The starting design is a 114-residue nanobody that sits against a helix and a neighbouring strand of its target, a DUF4440 domain-containing protein from Bacteroidota. Every structure and outcome here is a model's prediction, with none measured by experiment.

Target sequence: MKFLHLLLILSSLISACSDSNTTAESAIFAAMQKQETAWNAGDIHTFMETYWHHDSLLFVGGVGPVYGWQNTLDRYLKTYPDTVAMGKLKFNIIQVNRLSSNHYFVLGNWQLTRAIGNASGHFTLLFEKIDNKWLIVADHSS

Starting nanobody: QVQLQESGGGLVQAGGSLRLSCAASGSTSPIEYGGWYRQAPGKQREFVAISTSTLQYYAGSVKGRFTISRDNAKNTVYLQMNSLEPEDTAVYYCNVNIGGTNYWGQGTQVTVSA

Predicted structure:
Amino acid sequence: MKFLHLLLILSSLISACSDSNTTAESAIFAAMQKQETAWNAGDIHTFMETYWHHDSLLFVGGVGPVYGWQNTLDRYLKTYPDTVAMGKLKFNIIQVNRLSSNHYFVLGNWQLTRAIGNASGHFTLLFEKIDNKWLIVADHSS
Amino acid sequence: QVQLQESGGGLVQAGGSLRLSCAASGSTSPIEYGGWYRQAPGKQREFVAISTSTLQYYAGSVKGRFTISRDNAKNTVYLQMNSLEPEDTAVYYCNVNIGGTNYWGQGTQVTVSA
């Protein structure tokens, strides 16, 4: 008890060494917020920063699979060429499952509010911890 | 130096309510996102709830009973816990991100008697 009180005085130094497994959900939700914010600012490049920057990134959309970070970016830029097409994005997260210390599964809903017509759908994401960052390595959006 | 002050834990009977608070001090930056985790004896720490500026999410076991909220002026995160069950007994830890750094509280005991 007395030793614990001394540790509490120094707790700011100890709390910086948090267990990465217990912060995975927080990091994943921070990544999803970053995507919403970037999209709603018209910034697809910042939106893409939550994806694994690698040729093995998998993105599956309405027209089928796309492999690689650059190809995924190019598909987003083609599908959403301006802020009218992008609209305003909102996520609803339905399910978050820990698969391992380094992998999480996320199920959610996306909605775009647009003057040219609203759109919505669902996504499943596989997040992987890579170099201490939680990144999307597979995305199936419909 | 960022410091977290957790409060609001204690002993309550099943069906009761508690409100946990986690106040951050020692920083000029606001809480960017905050959440709650819990650890029951002999179990791993598990996620309870998170609030970002645009998103909120709850573990399935607490959804509909617990509400997370924030007071940005006080740099404080709250967890309102209603309809408490004995299975909610645990040490509750707040986790906040300030300036890109994650901070953990020291934990507050919540005990729900049958």

Residues are numbered sequentially along each chain, without an antibody numbering scheme. The binder's CDR2 loop gathers Ile50, Thr52, Leu55 and Tyr57 around the target's Phe29, while its Ser53 and Thr54 make hydrogen bonds farther along the helix. Tyr33 in CDR1 and Asn95 in CDR3 meet the target's Ser26, and framework residues Tyr37, Arg45, Phe47 and Trp104 cover the start of the helix and the loop before it. Each variant is built from and compared with the best design so far, called the reference.

## Variant 1: Y33N and L55K

Problem: What's the verdict on Y33N in CDR1 together with L55K in CDR2?

Solution: Unfavourable, with much weaker predicted binding. In the reference, Tyr33 rests on the target's Ser26 and Ala30, and Leu55 on its Phe29, Met32, Glu36 and Phe91. The variant cannot be placed reliably. Both mutations give up hydrophobic packing surface, but their effects cannot be separated here.

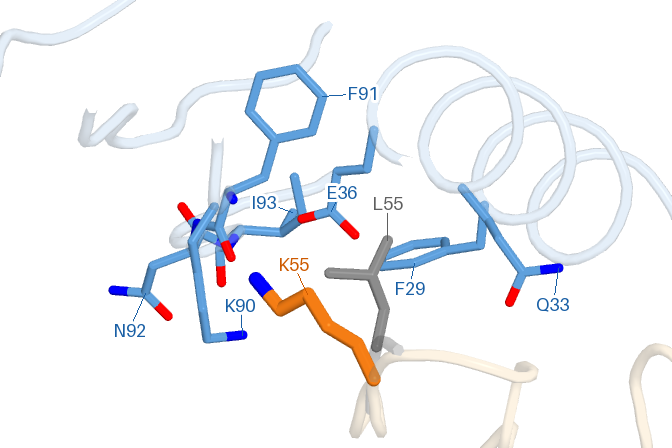
L55K overlaid on the reference pose, with the old side chain gray, the new one orange and target residues, including Phe29, Glu36 and Phe91, blue. Only one of the repeated predictions is pictured each time, with dashes for its possible hydrogen bonds; the text follows the consensus of the predictions, so the two can differ.

## Variant 2: L55K

Problem: Would you expect L55K alone to loosen this binder's hold on the target?

Solution: Yes, the predicted hold loosens, and the pose is uncertain. Lysine probably pays for bringing a charge to the target's oily Phe29, Met32 and Phe91, despite Glu36 nearby. The loss is smaller than for the pair, suggesting that Y33N adds harm of its own.

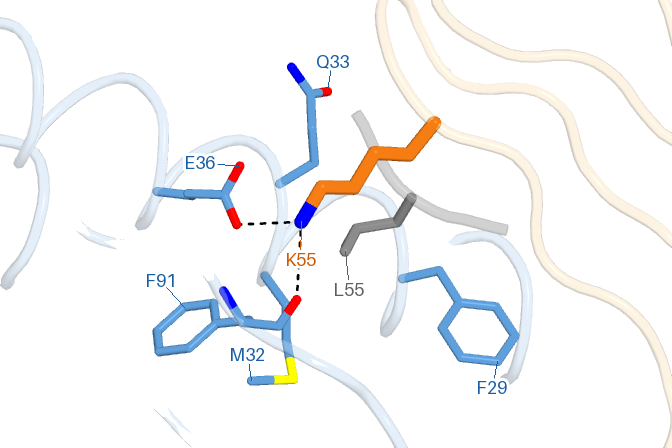
L55K beside the target's Phe29, Met32, Glu36 and Phe91.

## Variant 3: I50H

Problem: What does I50H in CDR2 do to the modelled strength of the complex?

Solution: It greatly weakens the modelled complex. The binder's Ile50 lies against the target's Ser26 and Phe29, whereas histidine yields no dependable arrangement. A rigid, polar ring may fit poorly where a hydrocarbon side chain sits.

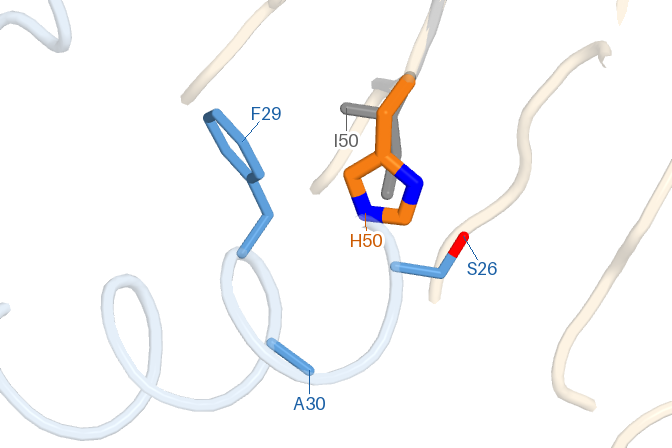
I50H overlaid on the reference pose, near the target's Ser26, Phe29 and Ala30.

## Variant 4: L55I and Y57N

Problem: Do L55I and Y57N together leave predicted binding better or worse than the reference's?

Solution: Far worse. The binder's Tyr57 spans the target's Phe29, Ile93, Gln95 and Val96 and hydrogen-bonds to the Val96 backbone. Asparagine is probably too short for that, while isoleucine reshapes the side chain facing the target's Met32 and Phe91. No clear pose emerges, and either mutation could be responsible.

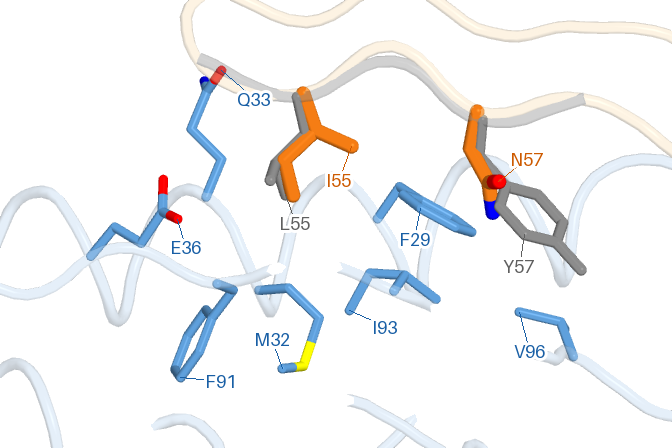
L55I and Y57N overlaid on the reference pose, with the target's Phe29, Phe91, Ile93 and Val96.

## Variant 5: S53K

Problem: What's the verdict on S53K in CDR2?

Solution: Unfavourable, with weaker computed binding. The binder's Ser53 hydrogen-bonds to the target's Gln33 through both backbone and side chain. The variant's placement is unsure, but a long, positive lysine seems unlikely to reproduce the hydroxyl's short-range bond.

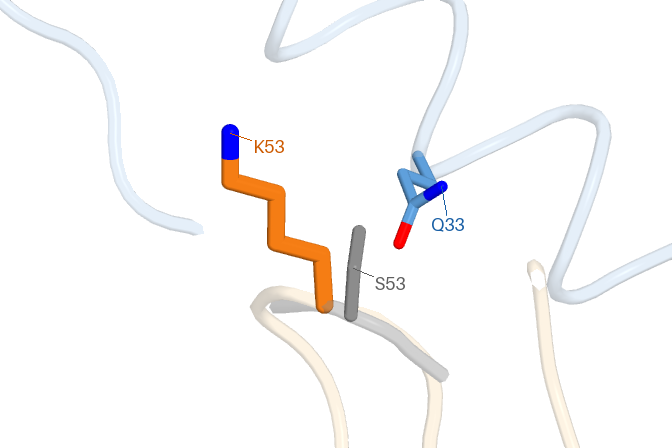
S53K beside the target's Gln33.

## Variant 6: N102F

Problem: Would you expect N102F in CDR3 to loosen the binder's hold?

Solution: No, it tightens the predicted hold. The binder's Asn102 only grazes the target's Ala16 and Ser18, whereas phenylalanine settles against Ser26, plausibly covering more of the helix. The binder's Tyr33 meanwhile trades the target's Ser26 for Gln33. This variant becomes the reference.

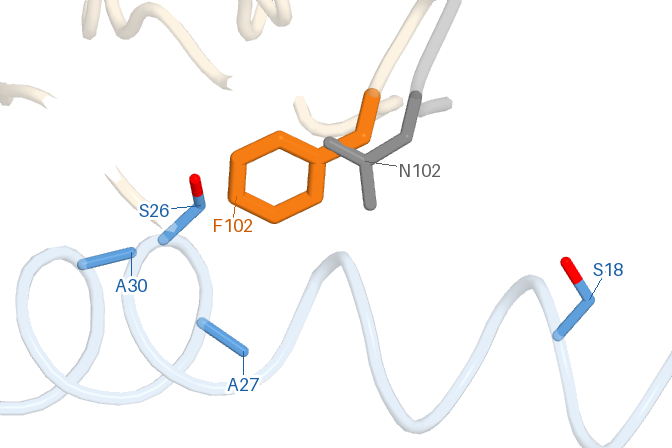
N102F with the target's Ser18, Ser26, Ala27 and Ala30.

## Variant 7: I50V

Problem: What does I50V do to the computed strength of the complex?

Solution: It weakens the computed complex. Valine, one carbon smaller, keeps the target's Phe29 but no longer reaches Ser26. The binder shifts, and its Thr54 loses a backbone hydrogen bond to the target's Lys90. Reach appears to matter at position 50.

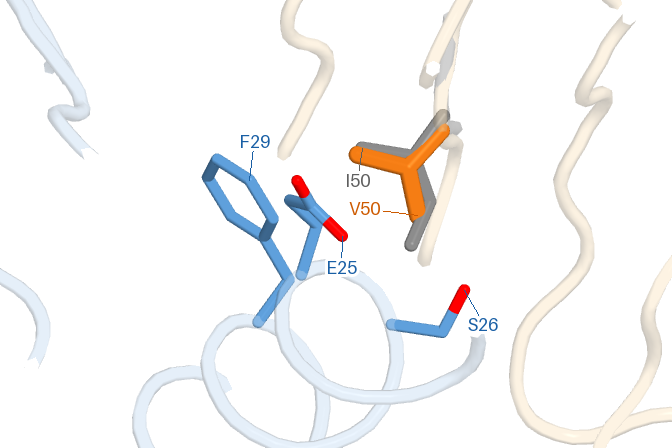
I50V facing the target's Glu25, Ser26 and Phe29.

## Variant 8: I50L and F102V

Problem: Is predicted binding better or worse with I50L and F102V?

Solution: Far worse, with no trustworthy pose. In the reference, Ile50 and Phe102 both touch the target's Ser26. Moving a branch in one and removing a ring from the other may spoil that packing, though neither mutation can be blamed alone.

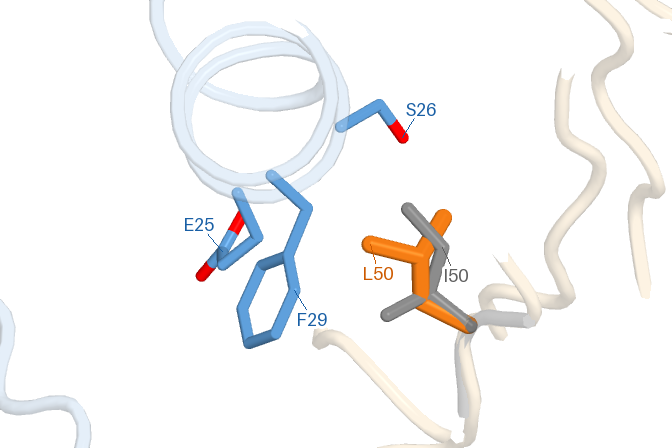
I50L overlaid on the reference pose, near the target's Glu25, Ser26 and Phe29.

## Variant 9: F102L

Problem: What's the verdict on F102L?

Solution: Unfavourable, with much weaker predicted binding. The ring that lies on the target's Ser26 is gone, and the binder's position is unresolved. Since leucine is also oily, hydrophobicity alone seems insufficient here.

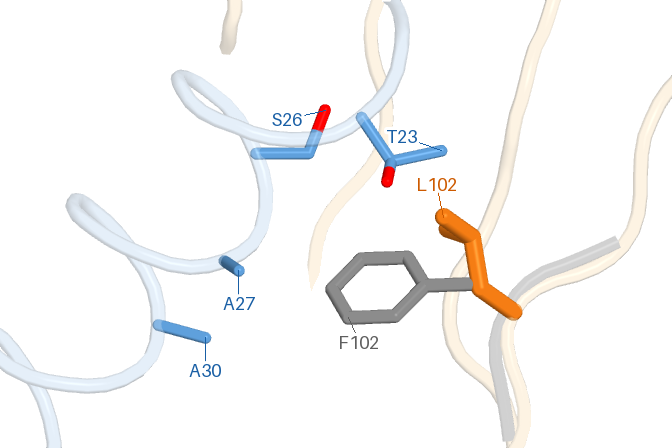
F102L overlaid on the reference pose, with the target's Thr23, Ser26, Ala27 and Ala30.

## Variant 10: N95L

Problem: Would you expect N95L in CDR3 to loosen the hold?

Solution: Yes, the modelled hold loosens sharply. The binder's Asn95 hydrogen-bonds to the target's Ser26, which leucine's side chain cannot do. No firm pose is available, but leaving that hydroxyl short of a partner is a likely cost.

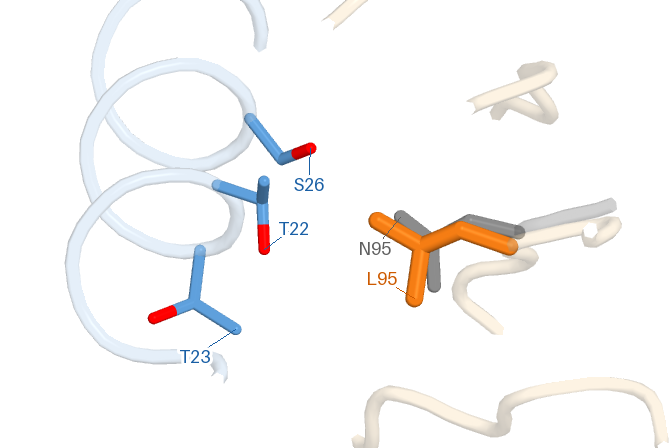
N95L near the target's Thr22, Thr23 and Ser26.

## Variant 11: Y57W

Problem: What does Y57W do to the predicted strength of the complex?

Solution: It severely weakens the predicted complex and leaves its geometry in doubt. Tryptophan is still aromatic, but it lacks tyrosine's hydroxyl for bonding to the target's Val96 backbone and may be too bulky between Phe29 and the strand.

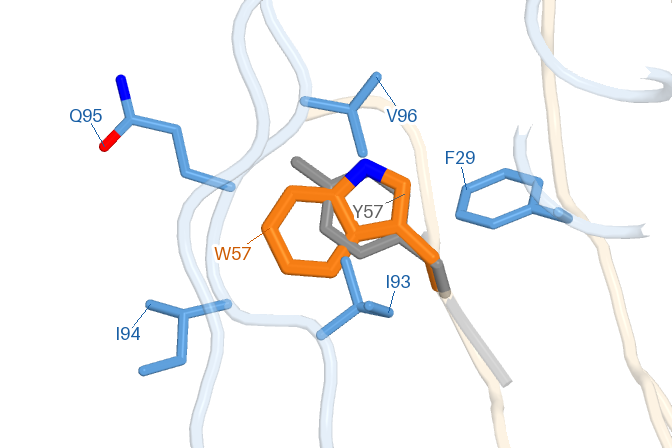
Y57W beside the target's Phe29 and Ile93 through Val96.

## Variant 12: Y57I

Problem: Does Y57I leave computed binding better or worse?

Solution: Far worse, without a settled pose. Isoleucine offers neither the ring that bridges the target's helix and strand nor a side-chain hydrogen bond to Val96. Taken with tryptophan, this suggests that the site favours tyrosine's particular shape and polar tip.

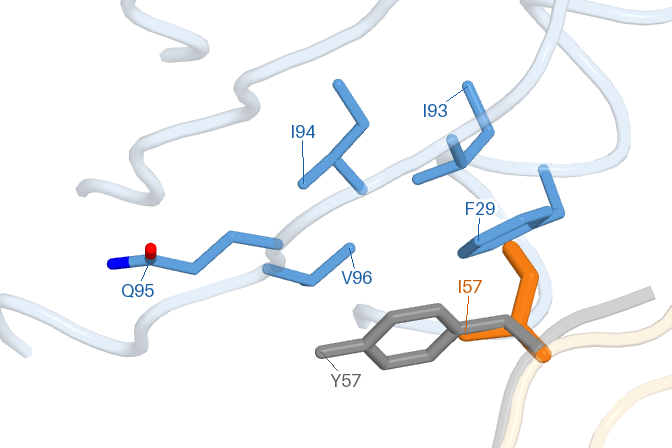
Y57I overlaid on the reference pose, beside the target's Phe29 and Ile93 through Val96.

## Variant 13: T54A

Problem: What's the verdict on T54A in CDR2?

Solution: Unfavourable, with far weaker binding expected. The reference's Thr54 hydrogen-bonds to the target's Glu36 through its side chain and to Lys90 through its backbone. The variant's contacts are uncertain, but losing the hydroxyl that pairs with the glutamate probably matters.

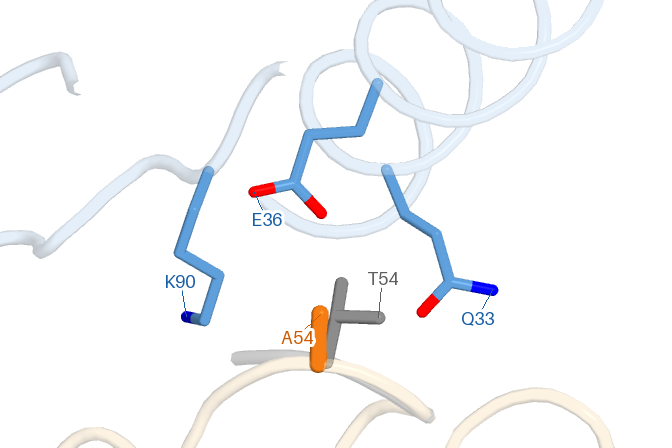
T54A overlaid on the reference pose, with the target's Gln33, Glu36 and Lys90.

## Variant 14: I50M

Problem: Would you expect I50M to loosen the hold?

Solution: No, the predicted hold is about unchanged. Methionine keeps the target's Phe29 and loses Ser26 as the pose shifts. The binder's Tyr33 moves from Ala30 and Gln33 onto Ser26 and Phe29, its Phe47 also gains Phe29, and its Tyr37 loses a bond to the Ser26 backbone. These changes may cancel out, and the reference keeps Ile50.

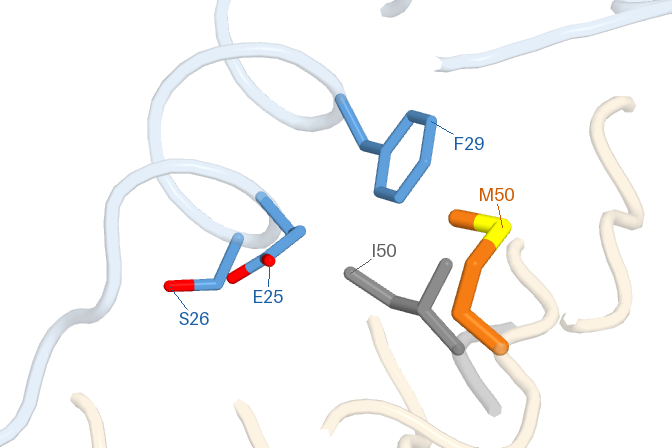
I50M facing the target's Glu25, Ser26 and Phe29.

## Variant 15: S53D and Q56Y

Problem: What do S53D and Q56Y, both in CDR2, do to the modelled strength of the complex?

Solution: They strengthen the modelled complex. Asp53 keeps the backbone hydrogen bond to the target's Gln33, with packing in place of serine's side-chain bond. Tyr56 just brushes the target's Phe29, where Gln56 has no lasting contact.

The pose also shifts: the binder's Tyr37 and Asn95 give up hydrogen bonds to the target's Ser26, while Asn95 and Phe102 gain bonds to its Asn21. Neither mutation can take sole credit, and both join N102F in the reference.

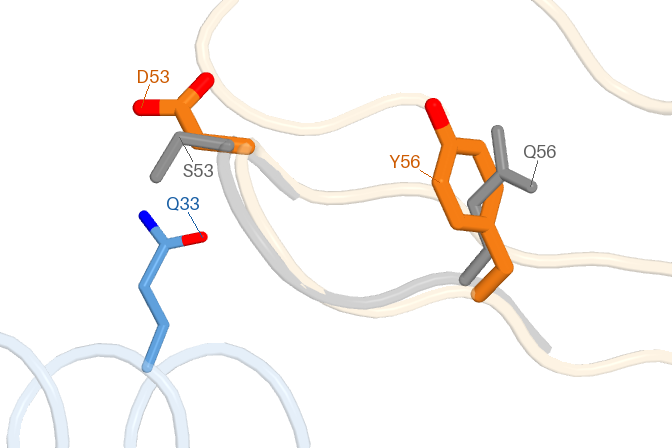
S53D and Q56Y with the target's Gln33.

## Variant 16: L55I

Problem: Does L55I alone leave predicted binding better or worse than the new reference's?

Solution: Far worse. Isoleucine retains the target's Phe29, Met32 and Phe91 and even adds Glu36, so the local contacts do not explain the loss. Elsewhere, the binder's Tyr37 and Asn95 release the target's Thr23 and Asn21 and return to Ser26. Branching nearer the backbone may alter how the binder sits.

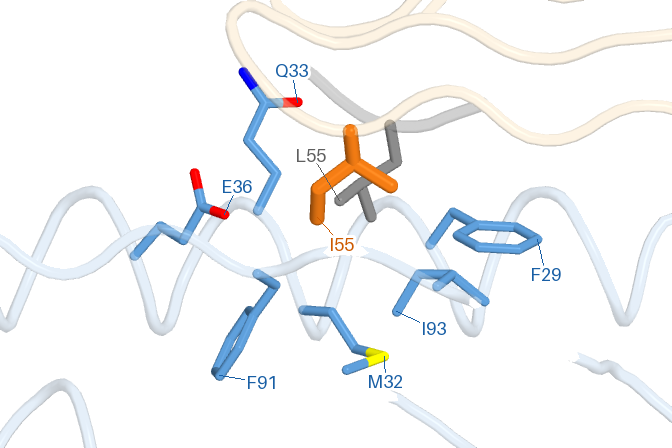
L55I among the target's Phe29, Met32, Glu36 and Phe91.

## Variant 17: F102S

Problem: What's the verdict on F102S?

Solution: Favourable: predicted binding improves greatly. Serine gives up the target's Ser26 but keeps the backbone hydrogen bond to Asn21 and the packing against Asn21 and Thr22, and it adds a hydrogen bond to Thr22. The binder's Leu55 also gains contact with the target's Gln33. With position 102 now facing a polar loop, a small hydroxyl-bearing side chain plausibly suits it better than a ring. The mutation is kept.

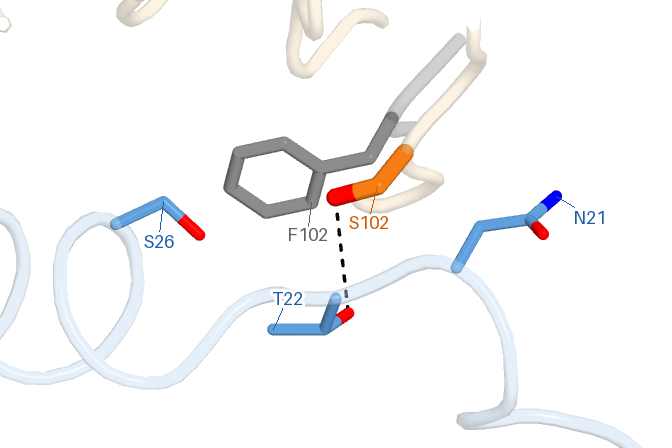
F102S beside the target's Asn21, Thr22 and Ser26.

## What the target wants

The best design carries S53D, Q56Y and N102S relative to the start. It is predicted to bind far better, with a confidently modelled interface.

Final nanobody: QVQLQESGGGLVQAGGSLRLSCAASGSTSPIEYGGWYRQAPGKQREFVAISTDTLYYYAGSVKGRFTISRDNAKNTVYLQMNSLEPEDTAVYYCNVNIGGTSYWGQGTQVTVSA

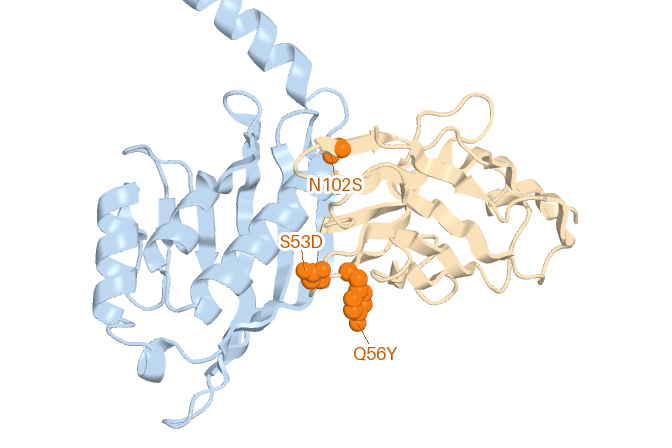
The whole final complex, with the target pale blue, the binder pale orange and side chains that differ from the start as orange spheres.

The predictions favour a closely fitted hydrophobic core around the target's Phe29. On the binder, that means leucine at 55, tyrosine at 57 to bond to the strand backbone, and a nonpolar side chain with enough reach at 50, either isoleucine or methionine. Tyr33 also appears worth keeping.

Around that core they favour polar partners: Thr54 for the target's Glu36, Asn95 for its Ser26 or Asn21, and Asp53 beside its Gln33, supported only in combination with Tyr56. Position 102 seems to depend on the pose, with phenylalanine favoured against the helix and serine once it meets the target's Asn21 and Thr22.

The predictions argue against lysine at 53 or 55, histidine or valine at 50, leucine at 102 in the earlier pose, and removing the hydrogen-bonding groups at 54, 57 or 95. Even conservative-looking mutations such as L55I and Y57W are best avoided, since this core appears to depend on exact shape as well as chemical class.